Designing an antibody against a bacterial HEAT repeat protein

The target is a bacterial HEAT repeat domain-containing protein, possibly one domain of it. Its site is mostly helical and mixes hydrophobic, polar and acidic side chains.

Target sequence: MPFLFGKKKPVSENETFVALMQLARRDPDFREQISAILSMDDFHRKSALNSITDNMRMQNAPKDLVRAMESLADDAVAERALELIKNAK

The binder is an antibody Fv, numbered sequentially along each chain.

Starting design: VH: QVQLVQSGAEVKKPGSSVKVSCKASGYGFNGYFMNWVRQAPGQGLEWMGRVNATLYFLDYAEKFKKRVTITADKSTSTAYMELSSLRSEDTAVYYCARPTVLPLALEYWGQGTLVTVSS VL: EIVLTQSPDFQSVTPKEKVTITCSANSAIDSLYWYQQKPDQSPKLWVHGATKLASGVPSRFSGSGSGTDFTLTINSLEAEDAATYYCHHSDYKQSTFGGGTKVEIK

Every structure and binding outcome here is a computer prediction, not a laboratory measurement.

Problem. True or false: heavy-chain Gly28→Glu + Leu55→Ile + light-chain Tyr92→Pro strengthens the starting design's predicted binding.

Solution. False; predicted binding gets far weaker, and no reliable pose emerges. Originally, heavy-chain Leu55 rests against target Phe30 and Met69, and light-chain Tyr92 against target Ala48 and Ile52. Proline removes an aromatic ring and may distort CDR-L3, though no single mutation can be blamed.

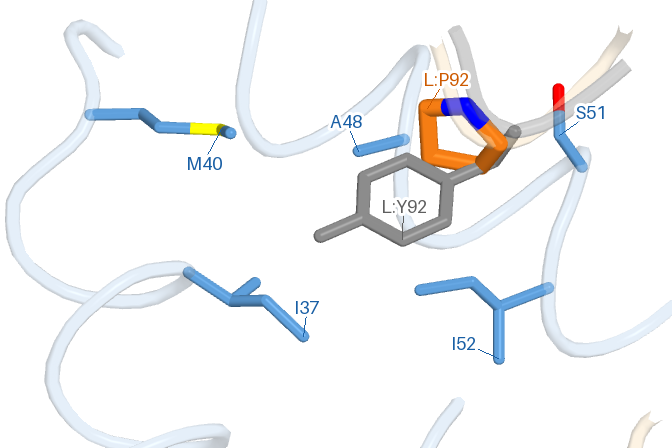
Light-chain Tyr92→Pro near target Ala48 and Ile52, with the old side chain gray, the new orange and target residues blue. In every panel, a dashed line is a polar contact in that particular model; the text counts only contacts that most of the models share.

Problem. Could heavy-chain Leu58→Ile + Glu107→Val + light-chain Lys93→Trp give the binder a tighter predicted hold?

Solution. Yes, a tighter hold is predicted, and all three mutations carry forward. In CDR-L3, lysine only grazes target Ser51, whereas tryptophan lies against Asn50 and Ser51 and hydrogen-bonds to Ser47. A broad ring with a donor plausibly suits this polar patch, but its contribution is not isolated. Heavy-chain Ile58 keeps leucine's contacts, and position 107 makes no lasting contact either way.

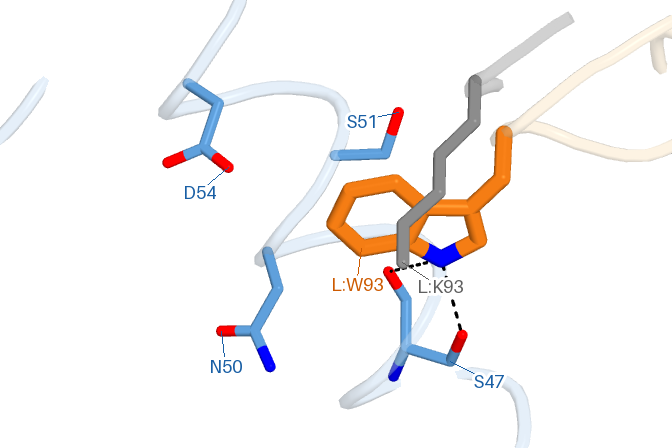
Light-chain Lys93→Trp beside target Ser47, Asn50 and Ser51.

Problem. Categorise heavy-chain Leu55→Tyr + Tyr56→Trp + light-chain Trp93→Tyr against the best design so far: predicted to be affinity-enhancing, affinity-reducing or affinity-neutral.

Solution. Strongly affinity-reducing, by prediction. Heavy-chain Tyr55 reaches more target residues than leucine, and light-chain Tyr93 still hydrogen-bonds. However, heavy-chain Trp56 loses target Leu65, and heavy-chain Asn52 loses its hydrogen bond to target Gln33. The larger rings may crowd CDR-H2.

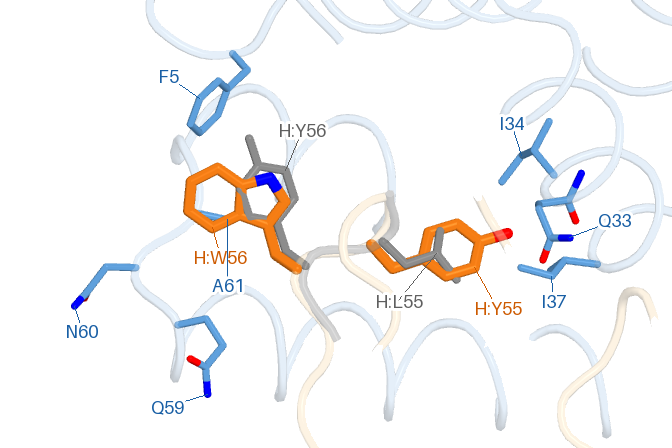
Heavy-chain Leu55→Tyr + Tyr56→Trp with target Gln33, Gln59 and Ala61.

Problem. True or false: heavy-chain Phe57→Tyr + Leu102→Pro + light-chain Trp93→Ser strengthens predicted binding.

Solution. False; predicted binding is essentially unchanged. Heavy-chain Tyr57 still meets target Ile52 and Asn55, but proline gives up target Ala36 and Met40, and serine only brushes target Ser51. New contacts, including heavy-chain Leu55 with target Met69, may compensate.

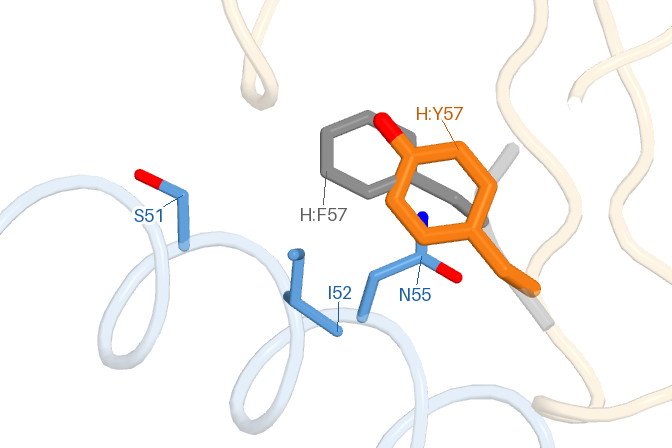
Heavy-chain Phe57→Tyr beside target Ser51, Ile52 and Asn55.

Problem. Could heavy-chain Leu102→Pro + light-chain Tyr92→Phe + Trp93→Ser tighten the modelled hold?

Solution. No, the modelled hold stays similar. Phenylalanine keeps a ring against target Ala48 and Ile52, serine hydrogen-bonds to target Ser51, and proline again makes no lasting contact. Neither heavy-chain Leu102 nor light-chain Trp93 appears indispensable.

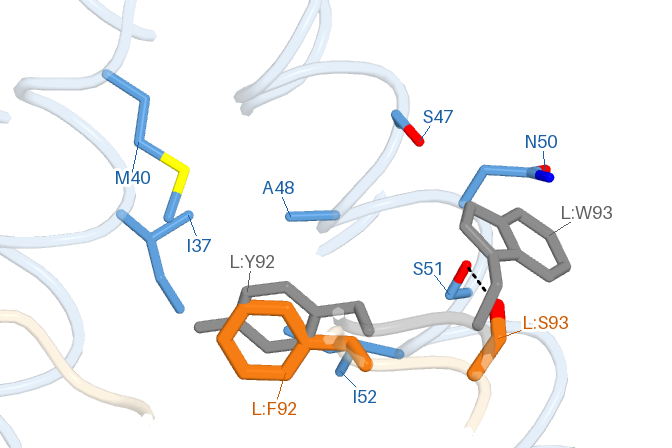
Light-chain Tyr92→Phe + Trp93→Ser with target Ala48, Ser51 and Ile52.

Problem. Categorise the predicted effect of heavy-chain Tyr27→Ile + Phe33→Leu + Leu55→Val on affinity: enhancing, reducing or neutral.

Solution. Predicted affinity falls sharply, with no dependable pose. Isoleucine cannot reproduce the hydrogen bond from heavy-chain Tyr27 to target Glu32. The other mutations shrink side chains beside target Gln33, possibly loosening the fit.

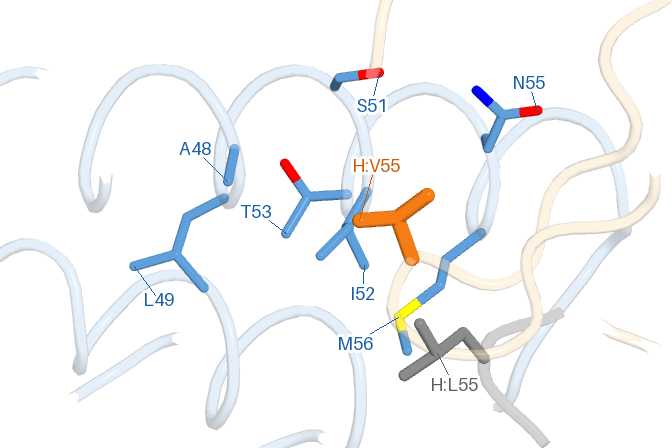
Heavy-chain Leu55→Val laid onto the earlier pose, with target Ile52, Asn55 and Met56.

Problem. True or false: heavy-chain Asn52→Ile + Tyr56→Ile + Val101→Ser strengthens computed binding.

Solution. False; computed binding gets far weaker, and placement is uncertain. In the best design so far, heavy-chain Asn52 hydrogen-bonds to target Gln33, while heavy-chain Tyr56 spans target Met56, Gln59, Ala61, Pro62 and Leu65. Isoleucine offers neither the amide nor the reach. Serine also reduces the nonpolar surface that CDR-H3 presents to target Ala36.

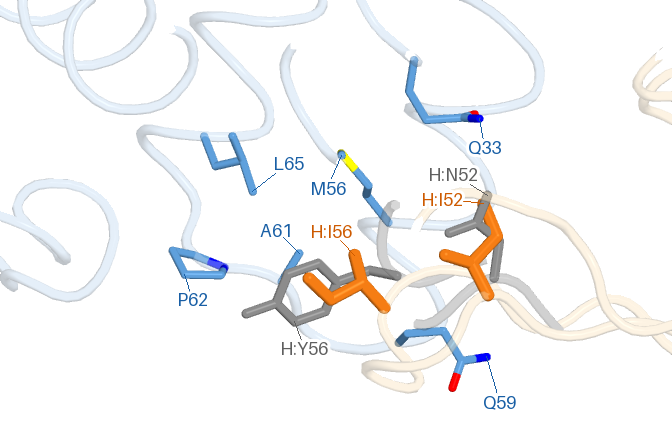
Heavy-chain Asn52→Ile + Tyr56→Ile laid onto the earlier pose, with target Gln33, Met56 and Leu65.

Problem. Could heavy-chain Leu55→Val + Tyr56→Met + Leu102→Val give a tighter predicted hold?

Solution. No, a much looser hold is predicted, without a trustworthy pose. The valines shorten side chains that meet target Gln33, Ala36 and Met40, and methionine replaces a flat ring with a flexible chain. All are hydrophobic, suggesting that shape matters too.

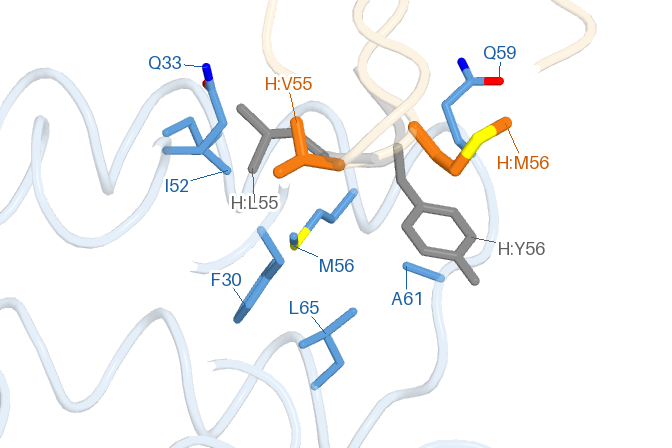
Heavy-chain Leu55→Val + Tyr56→Met overlaid on the earlier pose, with target Phe30, Gln33 and Met56.

Problem. Categorise heavy-chain Tyr27→His + Tyr32→His + light-chain Asp30→Gly: expected to enhance affinity, reduce it or leave it alone.

Solution. It is expected to reduce affinity. Both CDR-H1 tyrosines hydrogen-bond to target Glu32, and neither shorter histidine does. Glycine also gives up the aspartate's hydrogen bond to target His44. These polar losses probably explain the decline.

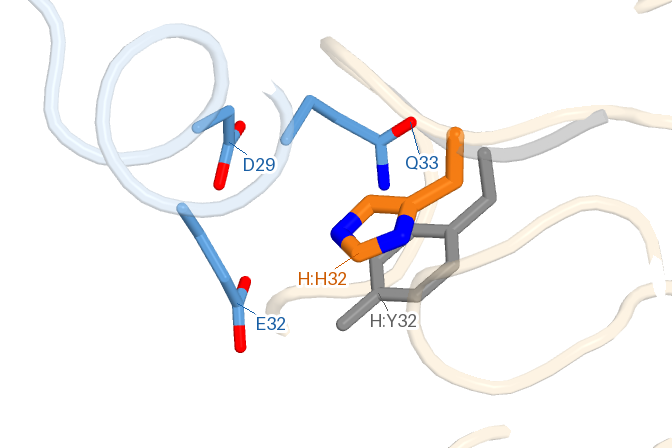
Heavy-chain Tyr32→His beside target Asp29, Glu32 and Gln33.

Problem. True or false: heavy-chain Leu55→Ala + Tyr56→Arg + Leu102→Arg strengthens predicted binding.

Solution. False; predicted binding gets far weaker, with no convincing pose. Alanine trims the side chain touching target Gln33. The arginines would bring charge to largely nonpolar patches around target Leu65 and Met40, where burying it is probably costly.

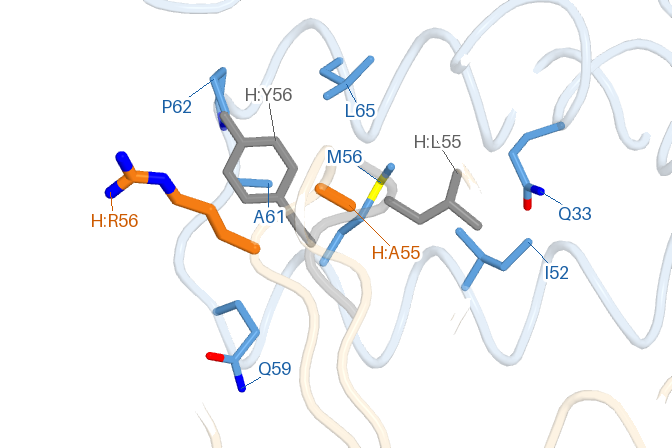
Heavy-chain Leu55→Ala + Tyr56→Arg laid onto the earlier pose, with target Gln33, Pro62 and Leu65.

Problem. Could heavy-chain Phe29→Ser + Thr100→Leu + Ala105→Gly tighten the computed hold?

Solution. Yes, the computed hold is tighter, and this becomes the best design so far. None of these CDR-H1 and CDR-H3 positions keeps contact with the target before or after, so their own contacts cannot explain it. The loops may settle differently: heavy-chain Tyr32 and Thr54 now both lean on target Asp29, although heavy-chain Val101 loses its backbone hydrogen bond to target Gln33.

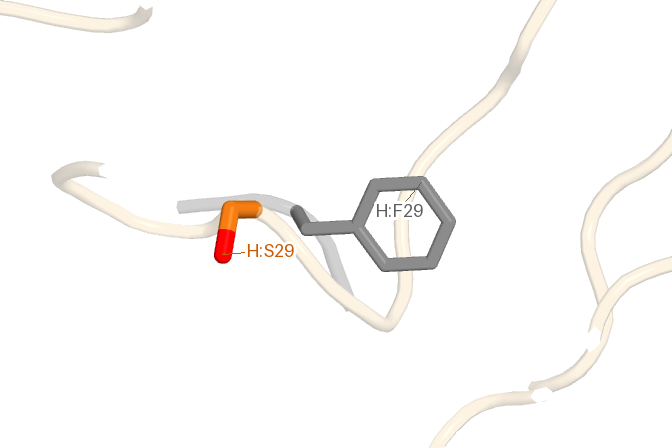
Heavy-chain Phe29→Ser, with no target residue close enough to draw.

Problem. Categorise heavy-chain Asn30→Tyr + Gly31→Gln + Asn52→Tyr: predicted to be affinity-enhancing, affinity-reducing or affinity-neutral.

Solution. The prediction is strongly affinity-reducing. Heavy-chain Gly31, through its backbone, and Asn52 both hydrogen-bond to target Gln33. After mutation the pose shifts and none of the three new residues holds a contact, suggesting little room for bulk.

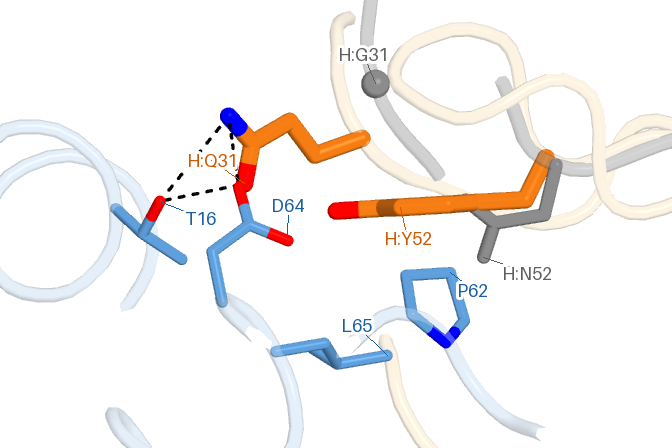
Heavy-chain Gly31→Gln + Asn52→Tyr, the old binder laid onto the new pose, with target Pro62, Asp64 and Leu65.

Problem. True or false: heavy-chain Tyr56→Asp + Phe57→Ser + Val101→Asn strengthens modelled binding.

Solution. False; modelled binding gets far weaker, and the pose is unresolved. The two original rings cover target Met56, Pro62, Leu65 and Ile52, a hydrophobic surface that small polar replacements probably cannot shield. Asparagine may also disturb the packing that valine provides against target Glu32 and Gln33.

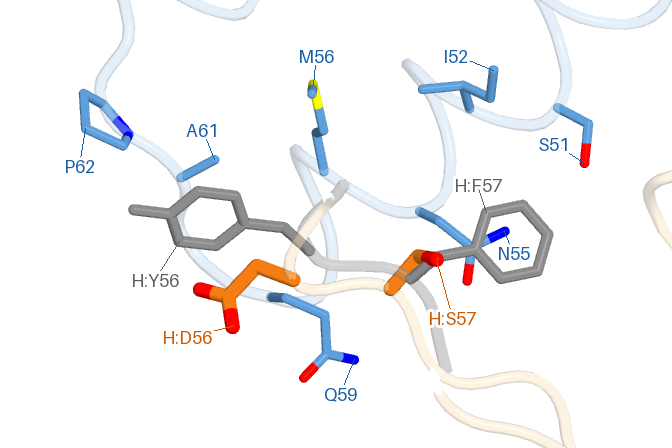
Heavy-chain Tyr56→Asp + Phe57→Ser overlaid on the earlier pose, with target Ile52, Met56 and Pro62.

Problem. Could heavy-chain Gly31→Ser + Tyr32→Phe + light-chain Tyr92→Phe give a tighter predicted hold?

Solution. No, the predicted hold is much looser. Serine preserves the backbone bond to target Gln33, but heavy-chain Phe32 loses target Asp29 and the hydrogen bond to Glu32. Light-chain Phe92 loses target Ile37 yet is tolerated in an earlier design, so suspicion falls on CDR-H1 and its missing tyrosine hydroxyl.

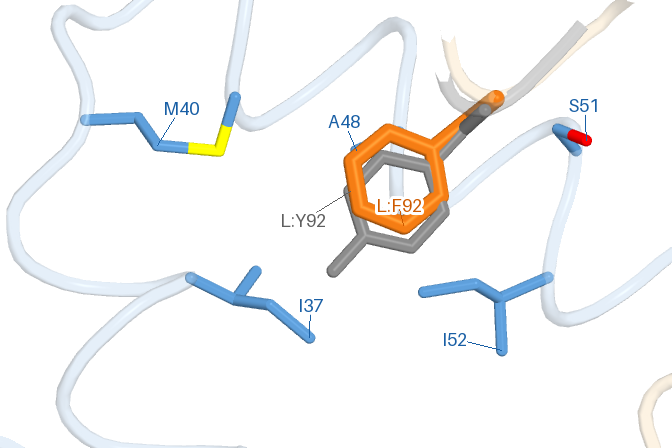
Light-chain Tyr92→Phe beside target Ile37, Ala48 and Ile52.

Problem. Categorise the computed effect of heavy-chain Tyr27→Thr + Asp59→Pro + light-chain Tyr92→Gln on affinity: enhancing, reducing or neutral.

Solution. Computed affinity drops greatly, leaving no reliable pose. Threonine is probably too short to reach target Glu32, and glutamine removes the ring lying against target Ile37, Ala48 and Ile52. Proline may also strain CDR-H2 near target Asn55.

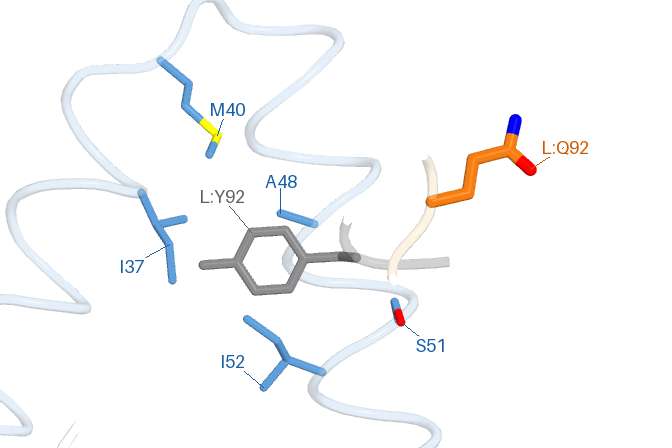
Light-chain Tyr92→Gln laid onto the earlier pose, with target Ile37, Ala48 and Ile52.

Problem. True or false: heavy-chain Tyr27→Trp + Gly31→Tyr + Tyr32→Phe strengthens predicted binding.

Solution. False; predicted binding gets far weaker. Heavy-chain Phe32 still covers target Asp29, Glu32 and Gln33, but both tyrosine hydrogen bonds to Glu32 disappear, along with glycine's bond to Gln33. Aromatic packing alone seems insufficient here.

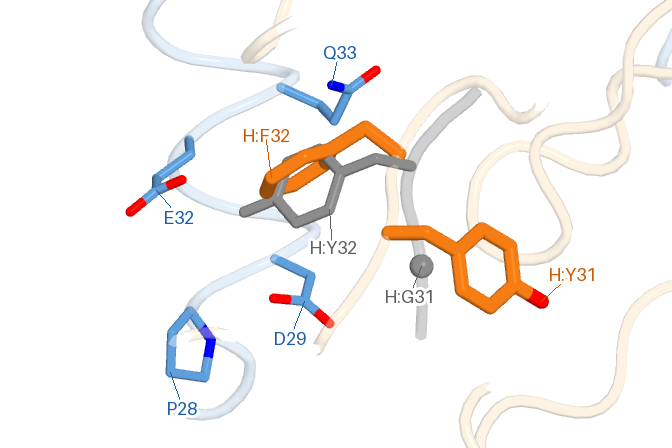
Heavy-chain Gly31→Tyr + Tyr32→Phe beside target Asp29, Glu32 and Gln33.

Problem. Could heavy-chain Leu55→Ile + Tyr56→Val + Leu102→Ala tighten the modelled hold?

Solution. No, the modelled hold is looser. Isoleucine keeps target Phe30 and Gln33 and adds Ile52, but valine reaches only target Ala61, and alanine loses target Ala36 and Met40. Since earlier designs tolerate losing the heavy-chain Leu102 contacts, the missing tyrosine ring is the likelier cause.

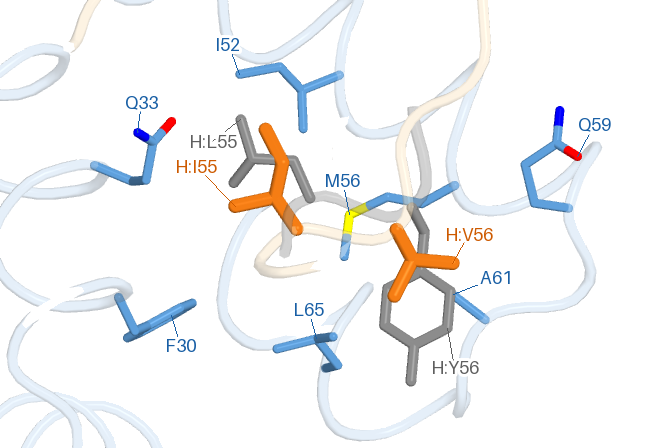
Heavy-chain Leu55→Ile + Tyr56→Val with target Phe30, Ile52 and Ala61.

The best design overall combines heavy-chain Phe29→Ser + Leu58→Ile + Thr100→Leu + Ala105→Gly + Glu107→Val + light-chain Lys93→Trp. Its interface is confidently modelled, and its predicted binding is far better than the starting design's.

Final design: VH: QVQLVQSGAEVKKPGSSVKVSCKASGYGSNGYFMNWVRQAPGQGLEWMGRVNATLYFIDYAEKFKKRVTITADKSTSTAYMELSSLRSEDTAVYYCARPLVLPLGLVYWGQGTLVTVSS VL: EIVLTQSPDFQSVTPKEKVTITCSANSAIDSLYWYQQKPDQSPKLWVHGATKLASGVPSRFSGSGSGTDFTLTINSLEAEDAATYYCHHSDYWQSTFGGGTKVEIK

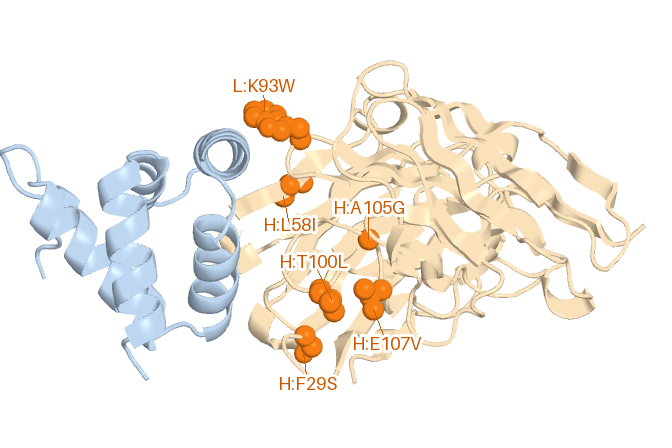
The final complex, with the target pale blue, the binder pale orange and side chains that differ from the start as orange spheres.

Because mutations come in groups, lessons about single positions remain inferences. Around target Glu32 and Gln33, the predictions favor well-placed hydrogen bonds from the heavy chain: tyrosines at 27 and 32, a compact Gly31 and the amide of Asn52, with Val101 packed alongside. Heavy-chain Lys74, in the framework, adds salt bridges to target Asp27 and Asp29.

On the hydrophobic surfaces, the predictions favor heavy-chain Leu55 against target Phe30, heavy-chain Tyr56 across target Met56, Ala61, Pro62 and Leu65, and aromatic rings at heavy-chain 57 and light-chain 92 around target Ile52. Light-chain Trp93 and heavy-chain Leu102 extend the interface but appear more replaceable. The predictions argue against adding bulk near target Gln33, removing the hydroxyls that reach target Glu32, changing heavy-chain Tyr56, or trading the rings around target Ile52 for nonaromatic side chains.